Client: The target is a DUF45 domain-containing protein from Thermoprotei: MRDRSLESFKEVIKKILDAYRLQLGVDEDVKIKIRRYRTRAAFSNIKTKTIYINKELLDLGEETLKYLILHELIHIKLNTKYHNGEFHSILSRFISPEEITIIRRNISERLLKIKS

The starting binder is a nanobody: DVQLVESGGGLVNPGGSLRLSCAASGRTSDTIDMGWFRQAPGKEREFVVAIGLLGSTYDAVSLEGRFTISRDNAKNTVYLQINSLRPEDTAVYYCASGLLLFGSRFRDVLGYDYWGQGTLVTVSS

Predicted structure:
């Protein structure tokens, strides 16, 4: 699982990002950076239009990767760091609350292992 | 636009094996999640198996692992290996592609935006 090359993940991430950009109407170029973090799954810098993804989460499966990209891209689209009603309205078009719960649990379990 | 073309169908004996192919062309950036469905005469189209870009697979529980999906992203092609063929596997098999599917949507015909014309598999008795 963790042996998949970083270049292979970058190719998948770019395809997922471009598909979400099309569906959300984000015409701007958006950068992806993959870094190691101890406590964060992903985040975005709205000013630089950059999404940061925790390298330690890349092998948790495609749904986790899709979720992280989508979640951060919505922040860029809305130009806000807050999870307001519009954020949730957009997110719910793609994924149910039950699916989010499963994904977040898997992320939390991985981050706890990293901390230990 | 995406075009999906299935091939490899035909007449096979019970217990045999068959490999179906689905080649995608056109806007292949839209071929992220891929699935196989089948429709037997007089029945609704049913889910068989699906695969995501990273190779995660989703299968129908009732098919007992006899159906294996794989993909070659460089060729924009997915494959369906069918083993231990039975008369009830006789159906038209459809390839489908969708975008950004989660959970149960992989198994739902409504999750897929593009469909092939189908290829007929007949299992003789």
């Amino acid at each position: 699982m963790r042996d998949r090359s970083l270049e292979s993940f970058k190719e998948v991430i770019k395809k997922i990002l471009d598909a979400y950009r099309l569906q959300l109407g984000v015409d701007e170029d958006v950068k992806i950076k993959i870094r190691r973090y101890r406590t964060r799954a992903a985040f975005s810098n709205i000013k630089t239009k950059t999404i940061y993804i925790n390298k330690e989460l890349l092998d948790l499966g495609e749904e986790t990767l899709k979720y992280l990209i989508l979640h951060e891209l919505i922040h860029i689209k809305l130009n806000t760091k807050y999870h307001n009603g519009e954020f949730h309205s957009i997110l719910s078009r793609f994924i149910s609350p039950e699916e989010i719960t499963i994904i977040r649990r898997n992320i939390s379990e991985r981050l706890l292992k990293i901390k230990s | 636009d995406v075009q999906l073309v299935e091939s490899g169908g035909g007449l096979v004996n019970p217990g045999g094996s068959l490999r179906l192919s689905c080649a995608a062309s056109g806007r292949t950036s839209d071929t992220i999640d891929m699935g196989w469905f089948r429709q037997a005469p007089g029945k609704e189209r049913e889910f068989v198996v699906a695969i995501g870009l990273l190779g995660s697979t989703y299968d129908a529980v009732s098919l007992e692992g006899r159906f294996t999906i794989s993909r070659d992203n460089a060729k924009n092609t997915v494959y369906l290996q069918i083993n231990s063929l039975r008369p009830e596997d006789t159906a038209v098999y459809y390839c489908a592609s969708g975008l950004l599917l989660f959970g149960s949507r992989f198994r739902d015909v409504l999750g897929y935006d593009y469909w092939g014309q189908g290829t007929l598999v007949t299992v003789s008795s």

How does it sit?

Consultant: All structures and binding effects here are computed, not measured. Numbering is sequential along each chain, with no antibody scheme.

The binder rests mainly on helices. In CDR1, Ile32 packs against target Lys15, and Asp33 forms a salt bridge with target Lys66 while lying near the like-charged Glu62. CDR2 residues 53 to 56 hydrogen-bond to that glutamate, Leu53 and Leu54 cover target Val12, and Tyr58 bonds to target Glu63. In CDR3, Leu100 lies against target Ala19, Tyr20 and Gln23, and Phe102 against target Glu63, Lys66, Tyr67, Phe94 and Ile95. Each variant is compared with the reference, the best design so far.

Client: What happens to binding when the binder carries Thr31→Glu/Ile32→Met?

Consultant: Predicted binding stays level, so the starting design remains the reference. CDR1 position 31 only grazes target Lys15 with either side chain, so the new acid finds no salt bridge. Met32 loses isoleucine's contact with that lysine, but new contacts elsewhere, including binder Leu99 on target Ala19, may compensate.

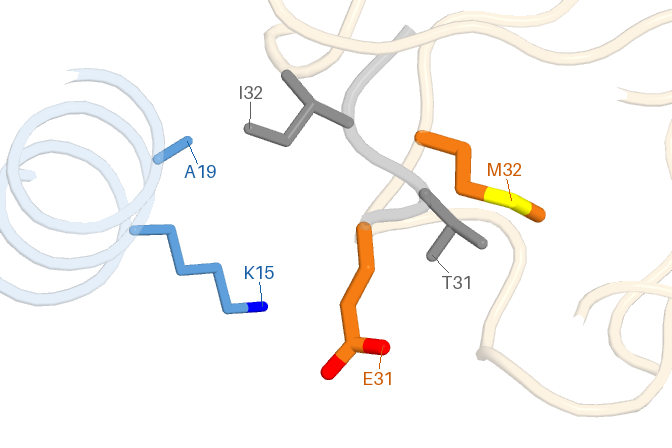
Thr31→Glu/Ile32→Met near target Lys15 and Ala19, with old side chains gray, new ones orange and target residues blue. Each close-up shows one of several predicted models, with close polar atoms joined by dashes; a bond that most other predictions lack is treated as absent in the text.

Client: Does Ser56→Thr/Phe102→Leu undermine what the reference does well?

Consultant: No, it is predicted to build on it, and this becomes the reference. Thr56 keeps serine's hydrogen bonds to target Glu62. The smaller Leu102 gives up target Tyr67 and Phe94 but holds Glu63, Lys66 and Ile95, while binder Leu99 gains target Ala19 and Gln23. CDR3 may seat better, though neither replacement can take the credit alone.

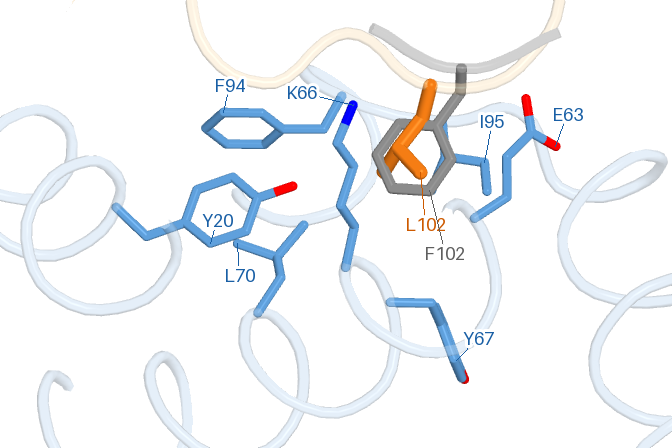
Phe102→Leu with target Glu63, Lys66, Tyr67, Phe94 and Ile95.

Client: True or false: the Thr56→Asn/Leu100→Met variant binds less tightly than the reference.

Consultant: False; predicted binding is roughly equal, and the reference stands. Asn56 still touches target Glu62 but loses the hydrogen bonds. Met100 keeps leucine's packing on target Ile16, Ala19 and Tyr20 and also reaches Lys66. A loss and a gain may cancel.

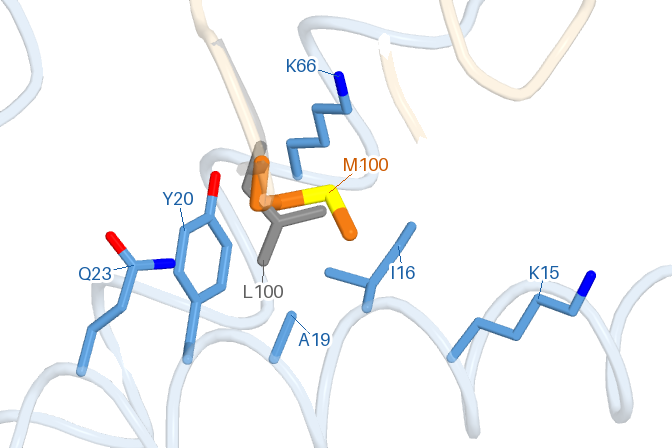
Leu100→Met with target Ile16, Ala19, Tyr20 and Lys66.

Client: Is Ile32→Leu an improvement or a regression?

Consultant: A predicted improvement, and it is carried forward. In the reference, binder Ile32 has no stable contact, whereas leucine brushes target Lys15 and Ala19. Branching farther from the backbone may suit this helix surface, but such light contact hardly explains the gain, especially as two backbone hydrogen bonds disappear elsewhere.

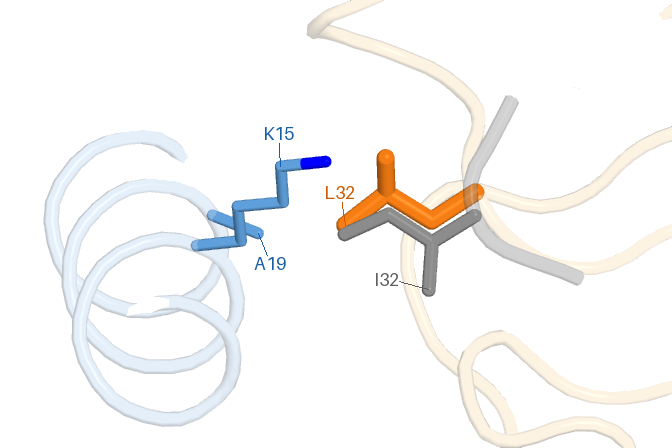
Ile32→Leu beside target Lys15 and Ala19.

Client: Does Asp33→His improve affinity?

Consultant: No, predicted affinity drops sharply. Histidine removes the like-charge pairing with target Glu62, but it also gives up the salt bridge to target Lys66, which it merely skims. Binder Thr56 loses some of its hold on Glu62 too. The salt bridge seems to be worth more than the repulsion costs.

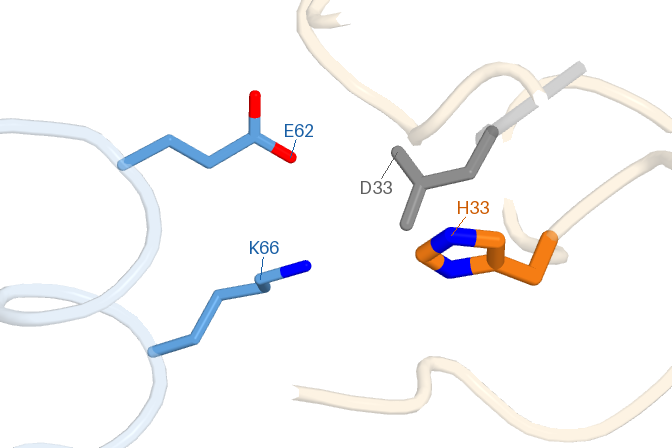
Asp33→His with target Glu62 and Lys66.

Client: Would Gly52→Asn disrupt binding?

Consultant: Yes, the prediction is severe disruption, with no reliable placement of the binder. Gly52 lies just within reach of target Glu62, next to the CDR2 stretch that bonds to it. A side chain could crowd that arrangement or bend the loop, but there are no dependable contacts to check.

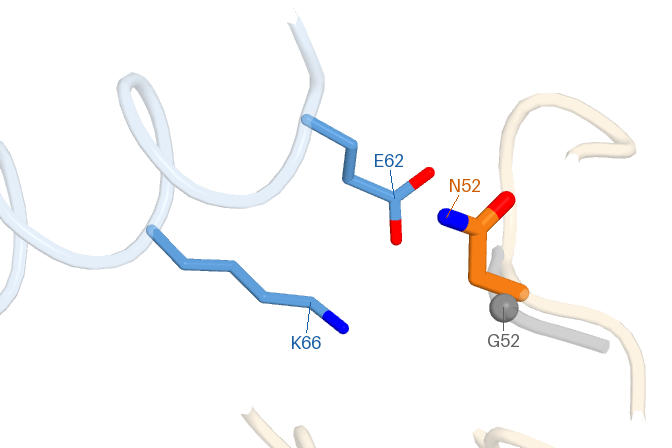
Gly52→Asn with target Glu62 and Lys66.

Client: What happens with Leu32→Trp/Leu54→Asn?

Consultant: Predicted binding deteriorates greatly, and the binder's position is uncertain. Tryptophan adds bulk where Leu32 just reaches target Lys15 and Ala19. Asparagine puts a polar amide where Leu54 packs on target Met1, Val12 and Glu62. Either could be responsible.

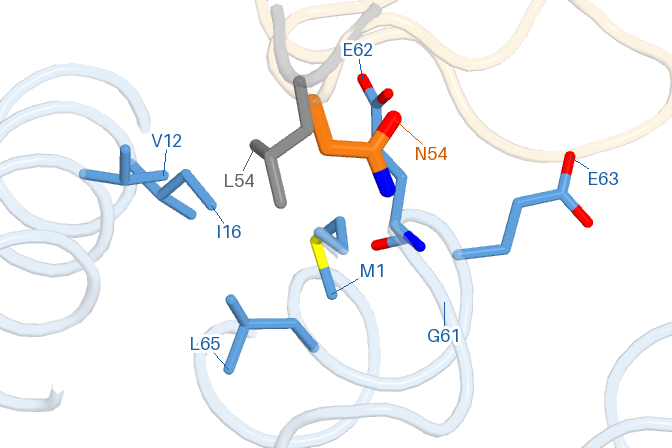
Leu54→Asn, with the variant laid onto the reference pose, near target Met1, Val12 and Glu62.

Client: Does Leu99→Phe undermine the reference?

Consultant: Yes, heavily, according to the prediction. Leu99 in CDR3 packs on target Ala19 and Gln23, while phenylalanine keeps only a faint touch on Gln23. The rigid ring probably cannot settle against the helix as leucine does, so a larger side chain makes less contact.

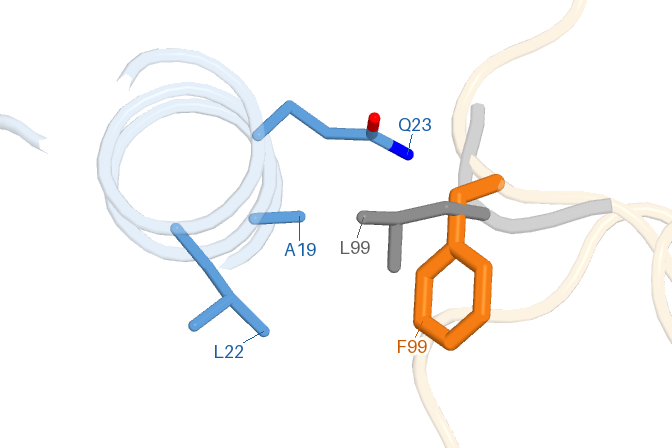
Leu99→Phe with target Ala19, Leu22 and Gln23.

Client: True or false: Gly52→Asn/Tyr58→His binds less tightly.

Consultant: True, it is predicted to bind much less tightly. Here Asn52 does hydrogen-bond to target Glu62, but binder Thr56 loses its backbone bond to the same residue. The shorter His58 loses tyrosine's hydrogen bond and packing with target Glu63. Since Asn52 fares badly alone, the histidine's share of the damage is unknown.

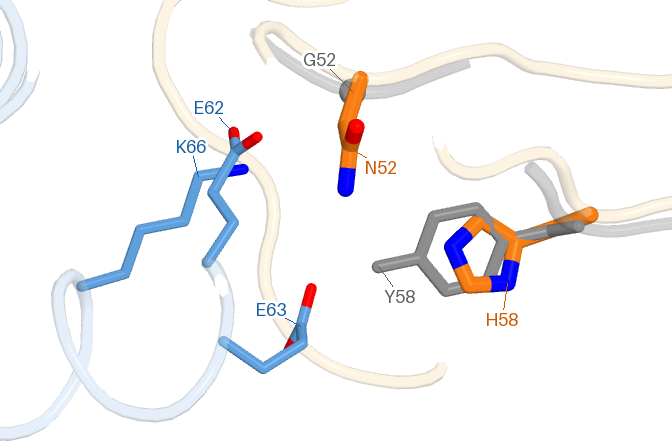
Gly52→Asn/Tyr58→His with target Glu62, Glu63 and Lys66.

Client: Is Phe106→Tyr an improvement or a regression?

Consultant: A predicted regression. Phe106 in CDR3 only grazes target Lys66, and tyrosine's hydroxyl adds a hydrogen bond to it. The contacts don't explain the loss. Possibly the hydroxyl pays more for leaving water than it earns from a lysine already paired with binder Asp33.

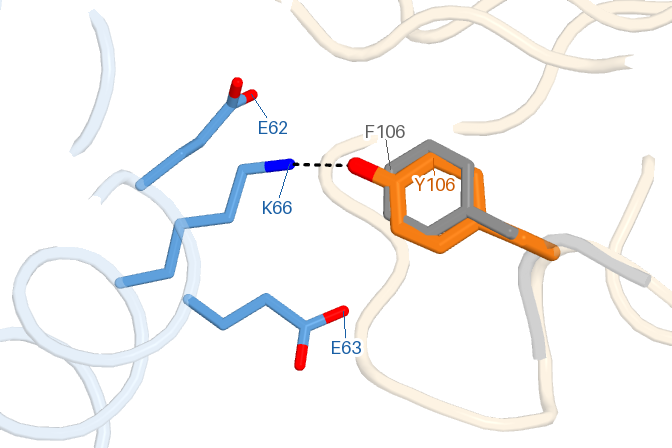
Phe106→Tyr with target Glu62, Glu63 and Lys66.

Client: Does Leu102→Asp/Ser104→Arg improve affinity?

Consultant: No, computed affinity falls steeply, and the binder shifts. Asp102 abandons leucine's packing on target Glu63 and Lys66, bonding to target Ser96 and sitting near the like-charged Glu99. Arg104 trades serine's hydrogen bonds to Glu99 for one to Ser96. Binder Leu100 also leaves target Ala19 and Tyr20. The new polar contacts seem a poor exchange, though the two replacements cannot be separated.

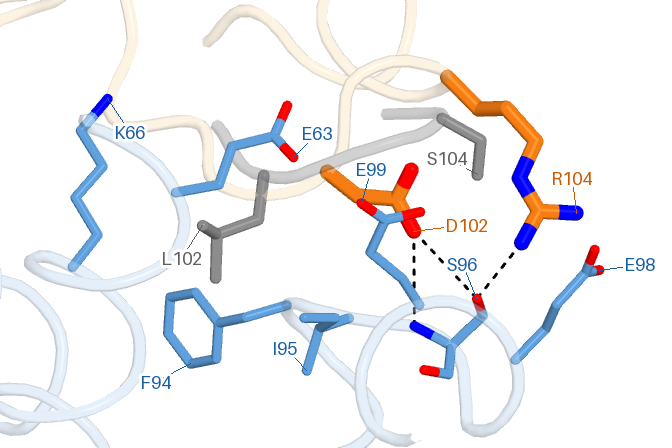
Leu102→Asp/Ser104→Arg with target Glu63, Lys66, Ile95, Ser96 and Glu99.

Client: Would Gly52→His disrupt binding?

Consultant: Yes, predicted binding is badly disrupted. Histidine packs on target Glu62 and bonds to Lys66, far more than glycine does. Yet binder Thr56 loses its packing and backbone bond with Glu62, and binder Tyr58 its packing on target Glu63. As with asparagine, a side chain here seems to unsettle the rest of CDR2.

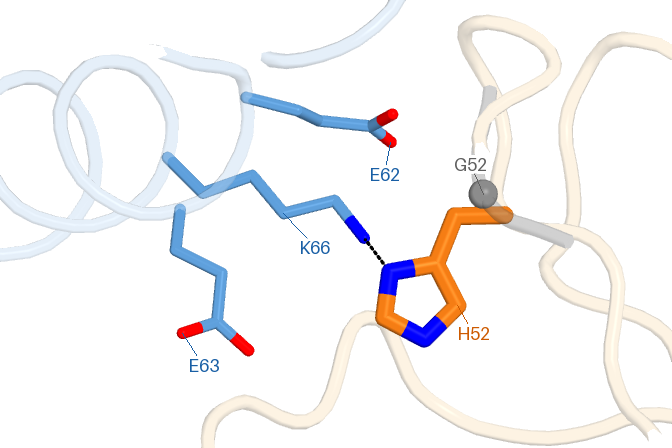
Gly52→His with target Glu62, Glu63 and Lys66.

Client: What happens with Leu54→Asn alone?

Consultant: Predicted binding deteriorates sharply, again without a trustworthy pose. Asparagine is close to leucine in size, so the likely problem is polarity where nonpolar contact with target Met1 and Val12 is needed. This replacement could account for the earlier result with Trp32, leaving tryptophan's own effect open.

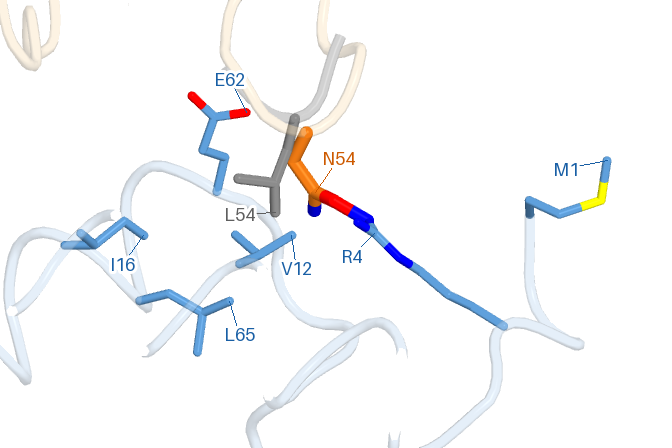
Leu54→Asn with target Met1, Val12 and Glu62.

Client: Does Asp30→Arg undermine the reference?

Consultant: No, it is predicted to build on it, and becomes the new reference. Asp30 in CDR1 makes no lasting contact, and arginine only brushes target Leu22. No salt bridge appears, so the contacts say little about why. The longer reach or the reversed charge might help at the rim of the interface.

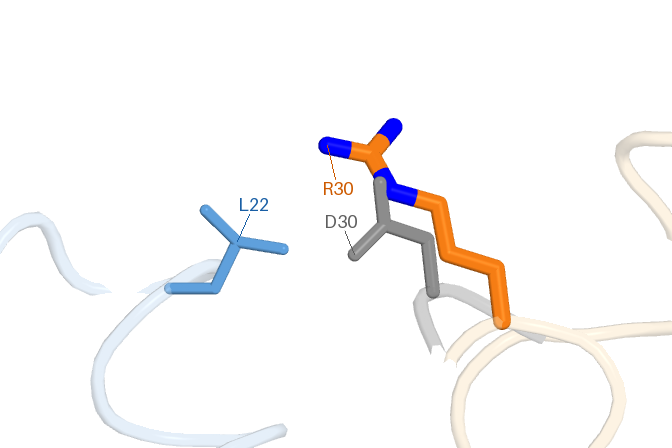
Asp30→Arg beside target Leu22.

Client: True or false: Leu102→Ile binds less tightly.

Consultant: True, and by a wide predicted margin. Isoleucine touches the same target residues, Glu63, Lys66 and Ile95, so its own contacts don't account for this. Binder Leu100, however, leaves target Lys66 and picks up Gln23 and Phe94. Branching next to the backbone may alter how CDR3 sits.

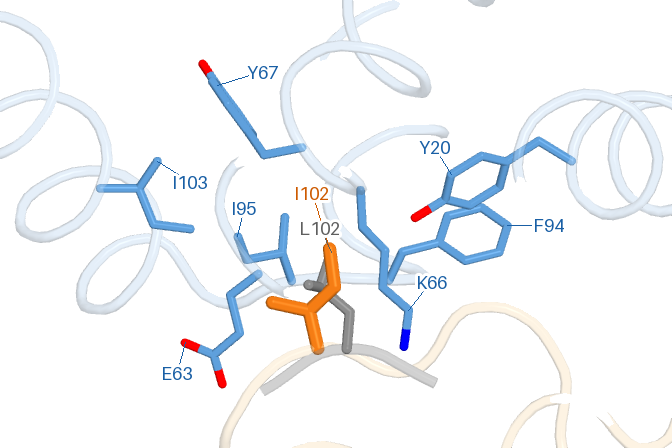
Leu102→Ile with target Glu63, Lys66, Phe94 and Ile95.

Client: Is Leu102→Gly an improvement or a regression?

Consultant: A large predicted regression. Leucine's packing on target Glu63, Lys66 and Ile95 gives way to a backbone hydrogen bond with target Phe94. The binder shifts, and its Leu53 comes off target Val12, Lys15 and Ile16. This suggests that the side chain at 102 helps position the whole interface.

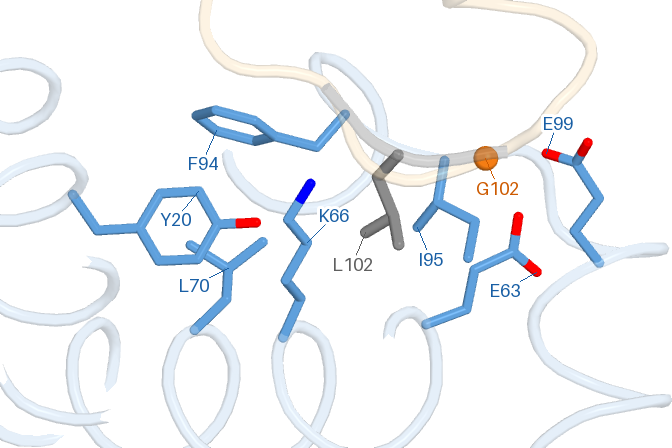
Leu102→Gly with target Glu63, Lys66, Phe94 and Ile95.

Client: Which design is best overall?

Consultant: The one carrying Asp30→Arg/Ile32→Leu/Ser56→Thr/Phe102→Leu, which has a confidently modelled interface and is predicted to bind far better than the start: DVQLVESGGGLVNPGGSLRLSCAASGRTSRTLDMGWFRQAPGKEREFVVAIGLLGTTYDAVSLEGRFTISRDNAKNTVYLQINSLRPEDTAVYYCASGLLLLGSRFRDVLGYDYWGQGTLVTVSS

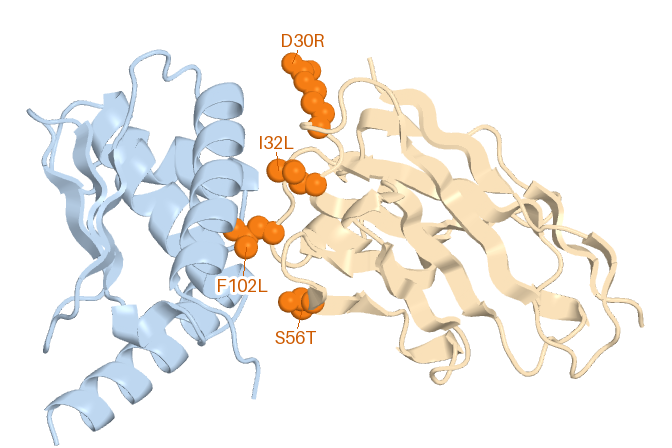
The whole final complex, with the target pale blue, the binder pale orange and side chains that differ from the start as orange spheres.

Client: What does this target want from a binder?

Consultant: The predictions favor well-fitted nonpolar side chains along the target helix running from Val12 to Gln23. Binder leucines 53, 54, 99 and 100 cover it, and methionine seems tolerable at 100. At the rim, they favor leucine at binder position 32 and arginine at 30, for less evident reasons.

They also favor a polar network on the target's other main helix: binder Asp33 paired with Lys66, the CDR2 backbone and Thr56 bonded to Glu62, and Tyr58 to Glu63. Glycine at binder position 52 appears to leave room for it. In CDR3, leucine at 102 is favored against target Glu63, Lys66 and Ile95, with binder Ser104 bonding to target Glu99.

On the binder, they argue against adding a side chain at 52, losing the acid at 33, or placing an amide at 54, a ring at 99 or a hydroxyl at 106. At 102, glycine and even isoleucine fare poorly, as does aspartate alongside Arg104. An extra hydrogen bond is not expected to pay if it displaces contacts that already hold the loops in place.